Student: The target is a transglutaminase-like superfamily protein from an unclassified Sphingomonas.

Target sequence: MRRATTALTMGPLRQALVIEAAASLLAARLRLRLQPFGRIMAGLGRFVPPTPVDAPLPVDLVRRRRIAQVRWAIEVAAPLMPFRAVCLQRSLAGRAMLARRGIDAILHFGGTVNAGAPDGEHAWLTADGIGVAGYPIDPATVEIGRIVPPGWP

Starting minibinder: SPAEALKALAKEFNGADITEKQFLRFLRGLRKVRRLMKKLGISPAQHKEEIEDIFELLYKLLRGDGDLDELEEAIDDLEEKIERVERRRRQ

Modelled complex:
């Protein structure tokens, strides 16, 4: 009885996560088209230089599962969208989903170091040091800045 | 110091009302400046005036009146100057 009940509730929860991710991806695309870009960025927090990464803190297992669920849901939903969801849109969607769960996230910006050609800038999202959106990242990518949540140092 | 300059630049960004295009140009410029700072190592004081000029060009990009080509030229000029100094020391 308990295993069948758990299996049934797990299925609808996964479906709900994918629907939420799709809605969050659409919302991110619409915000970028309709809202002034500066307002969007200011609402995310403060742009700061990258800092050395401290040793990972122990993380609550439930919190870690929430982060992994958000990552999974965005990875599933993004290819299903009727538009190409780029790394910034995926990162904004992931941040919105994590915020609804009370989980702070860091939005990172970077690019590769190459002579001559434009490399294209890249955005990615982490929570508790765990990658959420914008992965995989080219190993040659150098982080040049990040947006930290309000009230962080 | 370079660390303080980057912090000041980040504070200016947080007060700026920029477009996505301006932000992407700023990120590209900042990437090039960070590459330059890494190349200079821990001793940027040797080229203080040139570095201050480069950061002023970055501030102009944030304010929407900057030119990325001008920033790239300033970086290229400093790199060339560094190479000339190194050649003379070895001769």

Tutor: All structures and binding effects discussed here are computed predictions, not experimental findings.

Student: What does D17E do? Binder D17 sits in a loop and only grazes the target's G38.

Tutor: It is predicted to be advantageous, and this variant becomes the reference. E17 keeps the negative charge on a longer side chain but makes no steady contact with the target, so the contacts don't explain the gain.

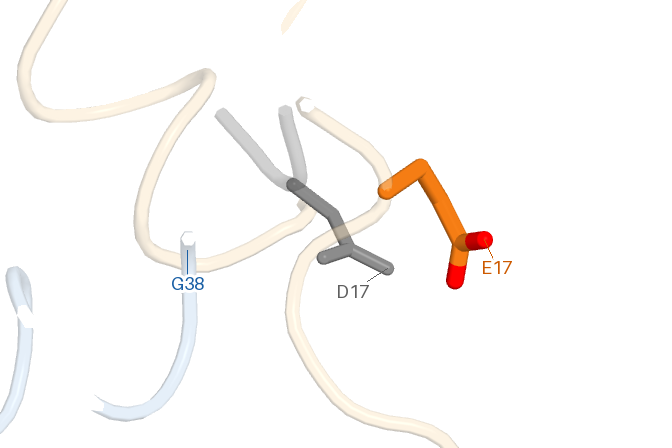
D17E near target G38, with the old side chain in gray, the new one in orange and target residues in blue. Only one of the repeated predictions is pictured each time, with dashes for its possible hydrogen bonds; the text counts only contacts that most of the models share.

Student: And A3P+R34Y? Binder A3, in helix 1, has no steady target contact, while R34, in helix 2, lies against target I144.

Tutor: The modelled interface improves, so both replacements are kept. P3 stays clear of the target, and Y34 packs against its P50 as well as I144. An aromatic ring plausibly suits that nonpolar patch better than arginine, though neither replacement is tested alone.

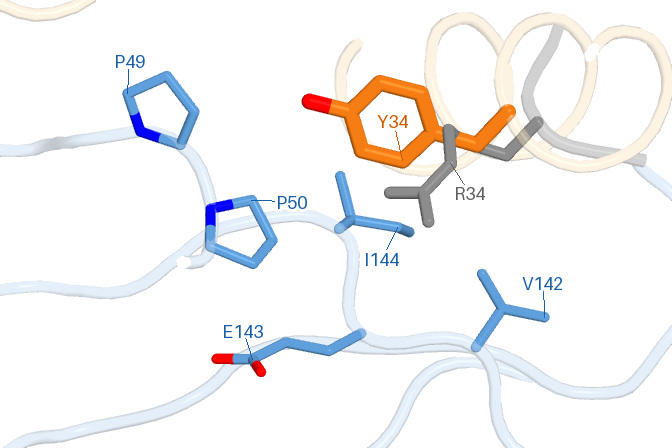
R34Y beside target P49, P50 and I144.

Student: What about I18V+E20Q+L24F+K38R? The backbone of binder loop residue I18 hydrogen-bonds to target G38. In helix 2, E20 touches target F37, L24 touches target E121, and K38 has no steady partner.

Tutor: This is a better predicted binder and the new reference. V18 and Q20 preserve the old contacts, R38 brushes target V142, and F24 adds target F109. Elsewhere, binder L27, Y59 and R63 gain contacts with target F47, G45 and A42, respectively. Extra aromatic packing may help, but the credit belongs to the set.

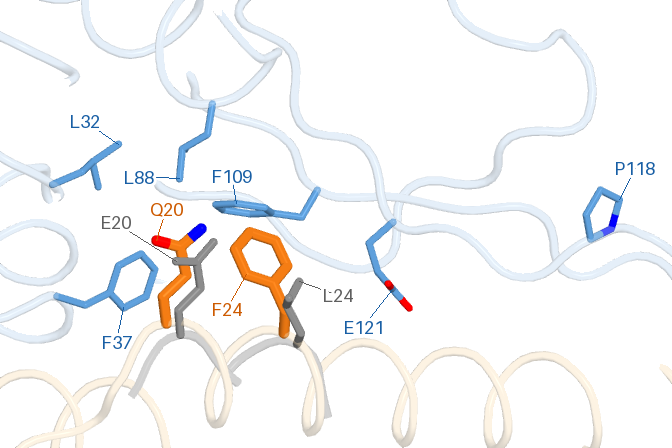
L24F and E20Q with target F37, F109 and E121.

Student: How does F23M+F24Y+L27E+L58I fare? Binder F23 rests on target F37, F47 and F109, F24 on F109 and E121, and L27 on F47, F109 and I144. L58, in helix 3, also meets F47.

Tutor: It ranks far worse, and the model cannot place it reliably, so there are no new contacts to interpret. Putting a charged glutamate against a hydrophobic surface is a likely problem, as is losing the F23 ring, but their effects can't be separated.

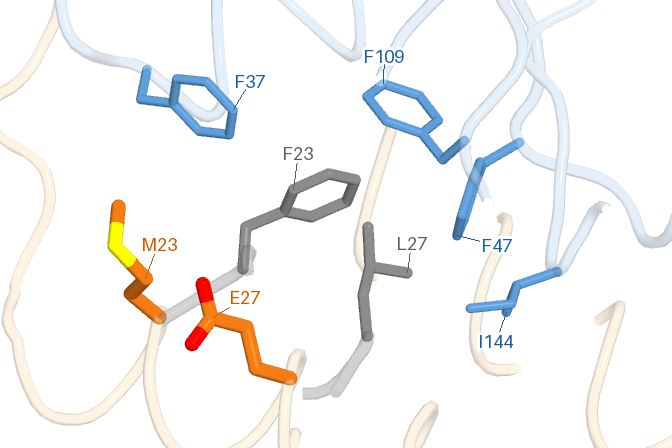
F23M and L27E, laid onto the reference pose, with target F37, F47, F109 and I144.

Student: Consider Q20Y+R31Y+R35A+L62A. Binder Q20 touches target F37. R31, in helix 2, lies along target G111, T112, V113 and I144, hydrogen-bonding to the T112 backbone and forming a salt bridge with E121. Binder R35 bonds to the target's V113 backbone, and L62 touches its G38.

Tutor: The modelled interface deteriorates sharply and the binder shifts. Y20 adds target L88, and Y31 packs on target V113, V142 and I144, but the polar bonds of both arginines disappear. A62 hardly reaches the target, and binder V18 loses its backbone bond. Nonpolar contact apparently doesn't make up for these losses.

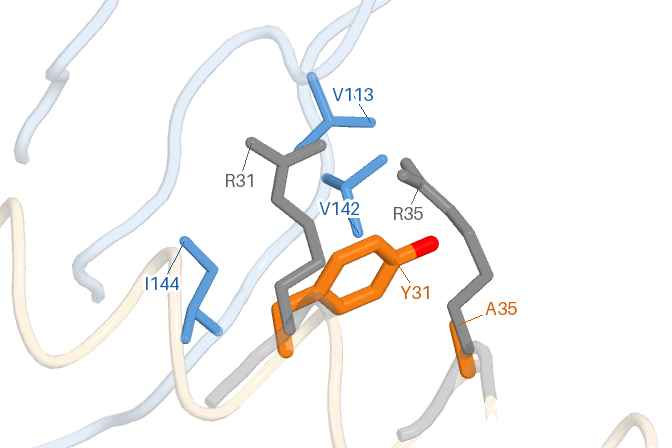
R31Y and R35A, with the old binder laid onto the new pose, near target V113, V142 and I144.

Student: What happens with L58Y alone? The binder's leucine sits against target F47.

Tutor: It is expected to be a weaker binder. Y58 still meets F47, but contacts rearrange around it: binder F23 gains target M41, for instance, while binder R31 loses target V113. The bulkier ring may nudge its neighbours out of their preferred fit.

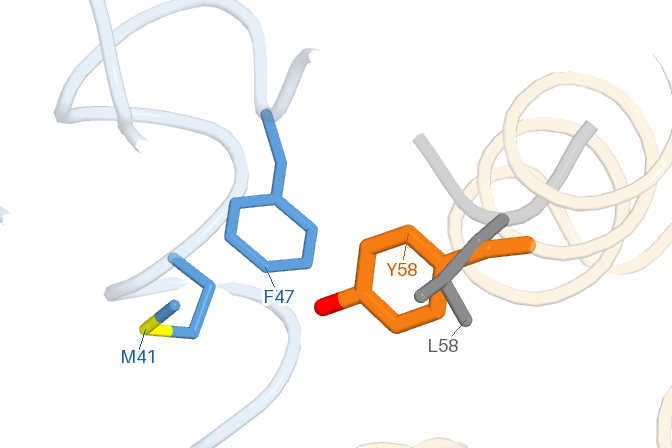
L58Y beside target M41 and F47.

Student: And T19N+L30G+R31K+I51V? Binder T19 skims target F37, L30 packs against target I144, R31 bonds to target T112 and E121, and I51, in helix 3, touches target P49.

Tutor: The combination is predicted to be very damaging, and the pose moves. K31 forms salt bridges with target D119 and E121 but misses the T112 backbone. N19 still skims F37, G30 scarcely reaches I144, and V51 loses P49. Charge alone may not substitute for arginine's hydrogen bonding, and glycine could also loosen the helix.

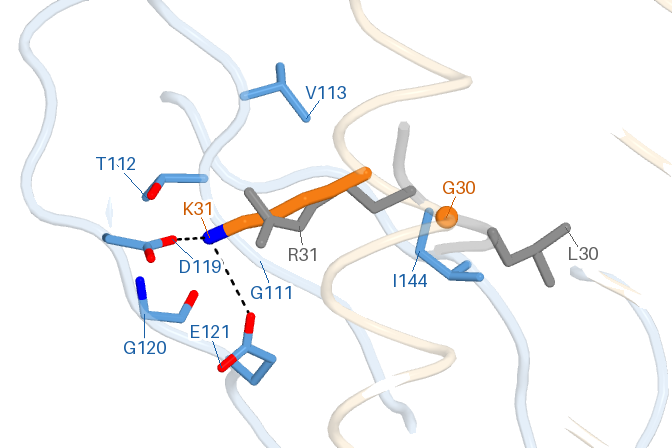
R31K and L30G with target T112, D119, E121 and I144.

Student: What of R28H+R35M, both in helix 2? Binder R28 makes a salt bridge with target E121, and R35 hydrogen-bonds to the backbone of target V113.

Tutor: That is a much poorer predicted binder. H28 touches target D119 and hydrogen-bonds to E121, but the salt bridge is gone, and M35 merely packs against V113. Binder F24 also loses target F109. Removing positive charge near an acidic loop is a plausible cause.

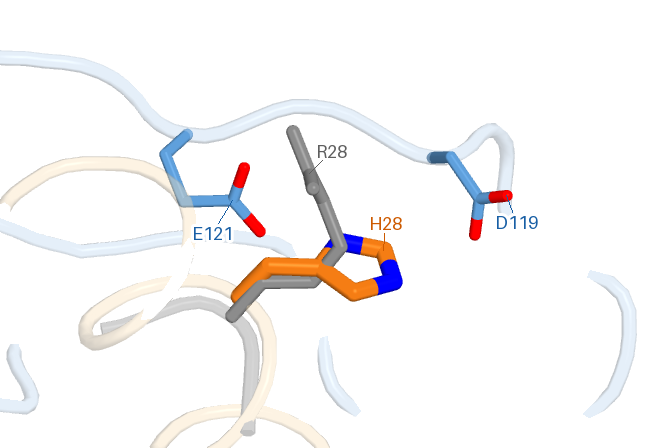
R28H facing target D119 and E121.

Student: How about Q20M+F23Y+Y34N+R63E? Binder Q20 touches target F37, and F23 sits against target F37, F47 and F109. Y34 packs on target I144 and now also hydrogen-bonds to its backbone, while R63, in helix 3, touches target A42.

Tutor: It ranks much worse, in a shifted pose. Y23 contacts target F37 and L88, leaving F47 and F109, perhaps because its hydroxyl fits poorly among those rings. N34 still touches I144 but bonds to the target's G111 backbone instead. M20 has no steady contact, and E63 only grazes target G38.

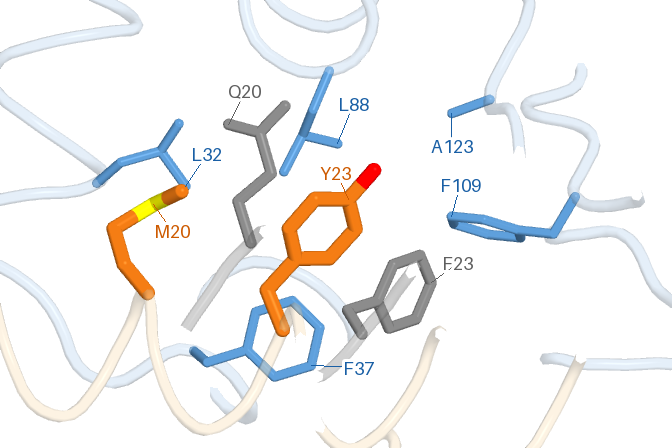
F23Y and Q20M, with the old binder laid onto the new pose, near target F37, L88 and F109.

Student: What does L30F+Y34S do? Both binder residues lie against target I144, with Y34 also bonding to its backbone.

Tutor: It is expected to be a far weaker binder. F30 still touches I144, but S34 makes no steady contact, and binder F55 loses target G145. Serine is probably too short to do tyrosine's job, although crowding by F30 could contribute.

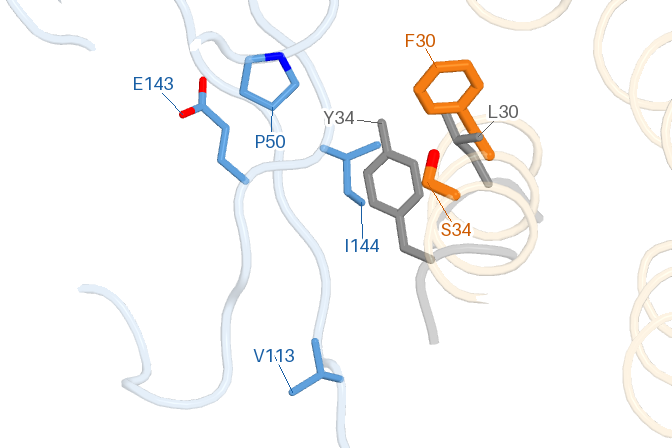
L30F and Y34S with target P50, V113 and I144.

Student: And Q20Y by itself? The binder's glutamine rests on target F37.

Tutor: The modelled interface deteriorates. Y20 keeps F37 and adds target L88, so the contacts don't account for the decline. Touching more of the target is no guarantee of a better prediction.

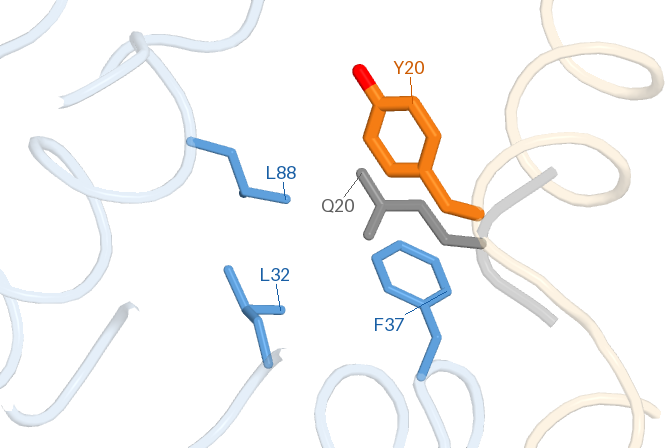
Q20Y near target L32, F37 and L88.

Student: What about Q20V+L27I+E52M+R63S? Binder Q20 meets target F37, and L27 meets target F47, F109 and I144. In helix 3, E52 touches target P49 and R63 touches target A42.

Tutor: This variant ranks far worse. V20 retains F37 and M52 adds target V48, but I27 keeps only I144, and S63 barely reaches A42. Isoleucine branches closer to the backbone than leucine and may be the wrong shape to reach the target's rings, though it isn't tested alone.

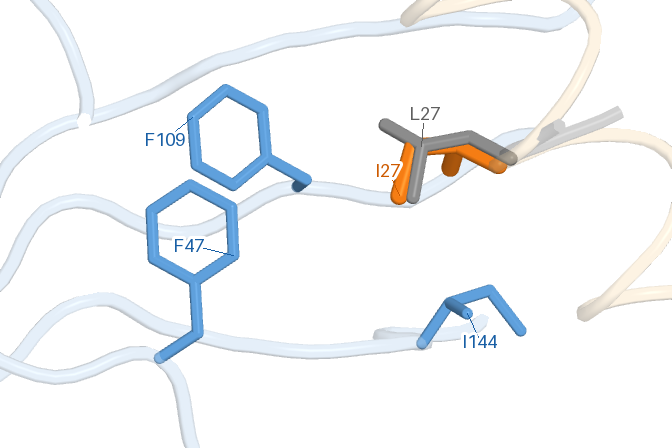
L27I with target F47, F109 and I144.

Student: How does A5L+K48R+L57A+Y59D turn out? Binder A5, K48 and L57 have no steady target contacts. Y59, in helix 3, lies over target A42, G45 and R46.

Tutor: It is predicted to be advantageous and becomes the reference. L5, R48 and A57 stay off the target. D59 touches target R46 and F47 and hydrogen-bonds to the F47 backbone. Binder E17 also gains a salt bridge with target R39, and binder L62 reaches F47. A short carboxylate seems well suited to accept a backbone hydrogen bond beside an arginine, but the other replacements may contribute.

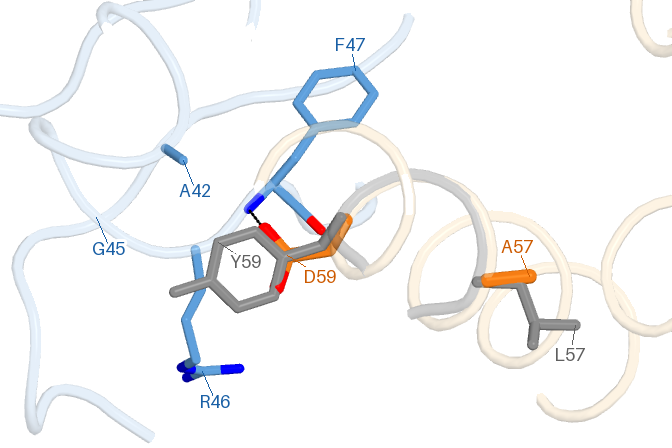
Y59D and L57A with target A42, G45, R46 and F47.

Student: And L30M+A45S? Binder L30 packs against target I144, while A45 is in a loop with no steady target contact.

Tutor: The pair is predicted to be tolerated, ranking about level, so the reference stays. M30 keeps I144 and S45 remains out of contact. Flexible, nonpolar methionine can apparently stand in for leucine here.

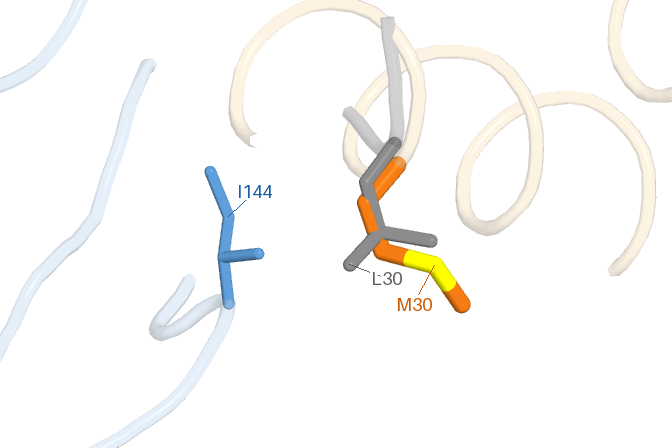
L30M against target I144.

Student: What happens with V18F+T19N+F55Y+R63S? Binder V18 has its backbone bond to target G38, and T19 skims target F37. F55, in helix 3, covers target F47, V48, P49 and G145, and R63 now hydrogen-bonds to the target backbone at A42 and G45.

Tutor: It is a much poorer predicted binder, and the pose changes. F18 and N19 behave like their predecessors. Y55 gains a bond to the target's I144 backbone but loses G145, S63 makes neither of arginine's bonds, and binder E17 and R31 lose their salt bridges. Accommodating the new hydroxyl might displace the binder, as might losing R63's hold.

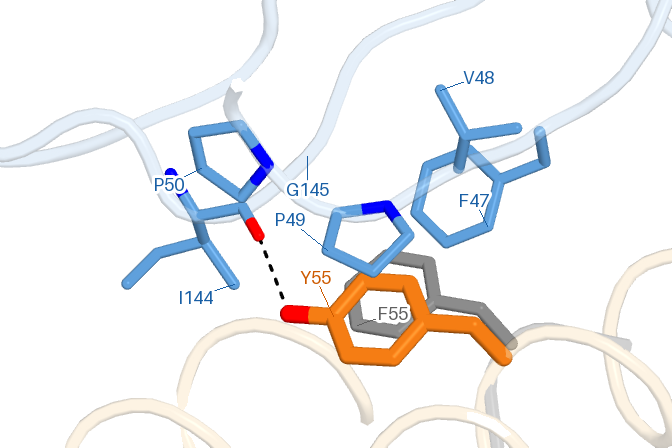
F55Y with target F47, V48, P49, I144 and G145.

Student: What about E17N+A45S+E56R+D59R? Binder E17 touches target P36 and pairs with target R39, and D59 contacts target R46 and F47, bonding to the latter's backbone. A45 and E56 have no steady partners.

Tutor: The modelled interface deteriorates badly, with another shift in pose. N17 only brushes target G38 and R39, while S45, R56 and R59 make no steady contact. Trading acidic side chains for neutral or positive ones probably suits the target's arginines poorly.

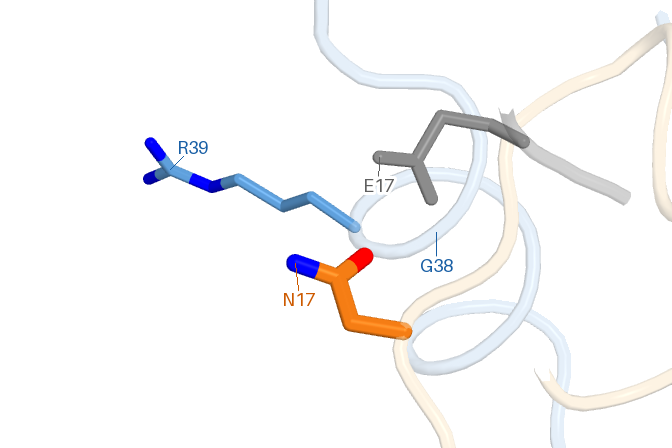
E17N, with the old binder laid onto the new pose, near target G38 and R39.

Student: And V18I+F23W+L30F+Y34M? Binder V18 bonds to target G38, and F23 meets target F37, F47 and F109. L30 and Y34 both touch target I144, with Y34 bonding to its backbone.

Tutor: It ranks worse and is not kept. I18 and F30 preserve their contacts, but W23 loses F109 and M34 has no steady partner. Binder I51 and E52 also slip off target P49. Tryptophan may be too bulky here, and methionine cannot supply tyrosine's hydrogen bond.

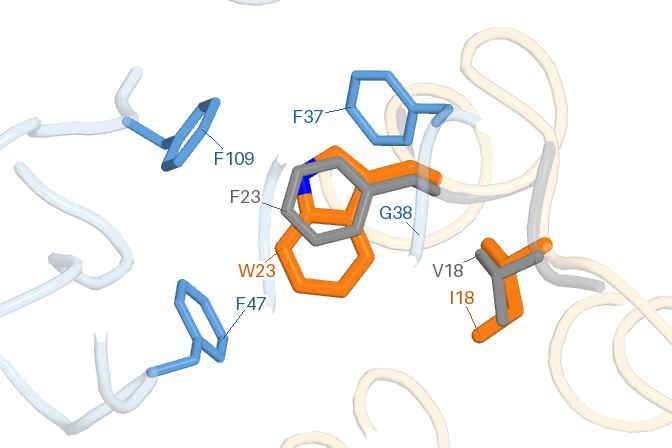
F23W and V18I with target F37, G38, F47 and F109.

Student: Which design comes out best overall?

Tutor: The one carrying A3P+A5L+D17E+I18V+E20Q+L24F+R34Y+K38R+K48R+L57A+Y59D. It ranks far better than the start, and its interface is predicted with confidence.

Its sequence is: SPPELLKALAKEFNGAEVTQKQFFRFLRGLRKVYRLMRKLGISPAQHREEIEDIFEALDKLLRGDGDLDELEEAIDDLEEKIERVERRRRQ

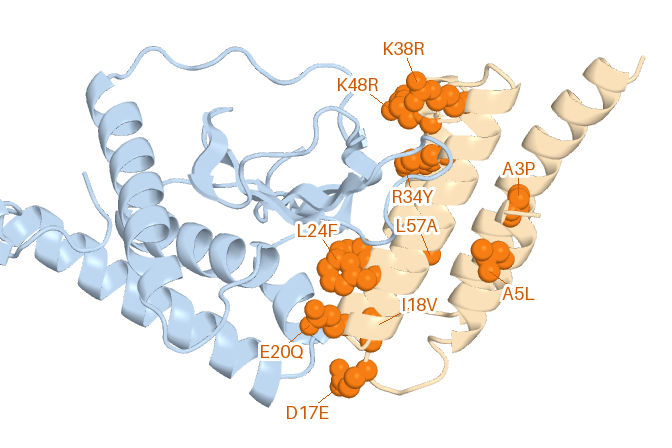
The final complex, with the target in pale blue, the binder in pale orange and side chains that differ from the start as orange spheres.

Student: So what does this target want from a binder?

Tutor: The predictions favor a closely fitted hydrophobic centre, with binder F23, F24 and L27 on the surface formed by target F37, F47, F109 and I144. Binder F55, L58 and L62 also close around target F47. Position 30 accepts leucine or methionine, and tyrosine at 34 offers both packing and a backbone bond at target I144.

Around that centre, they favor matched polar groups: binder R28 and R31 facing target D119 and E121, glutamate at 17 facing target R39, and aspartate at 59 beside target R46. Binder V18, R31, D59 and R63 also hydrogen-bond to the target's backbone.

They disfavor tyrosine at binder positions 20 and 58, each tested alone. Less certainly, since those replacements come in groups, they argue against putting charge or extra hydroxyls in the centre, reshaping F23 or L27, replacing Y34, or stripping the charges that complement the target.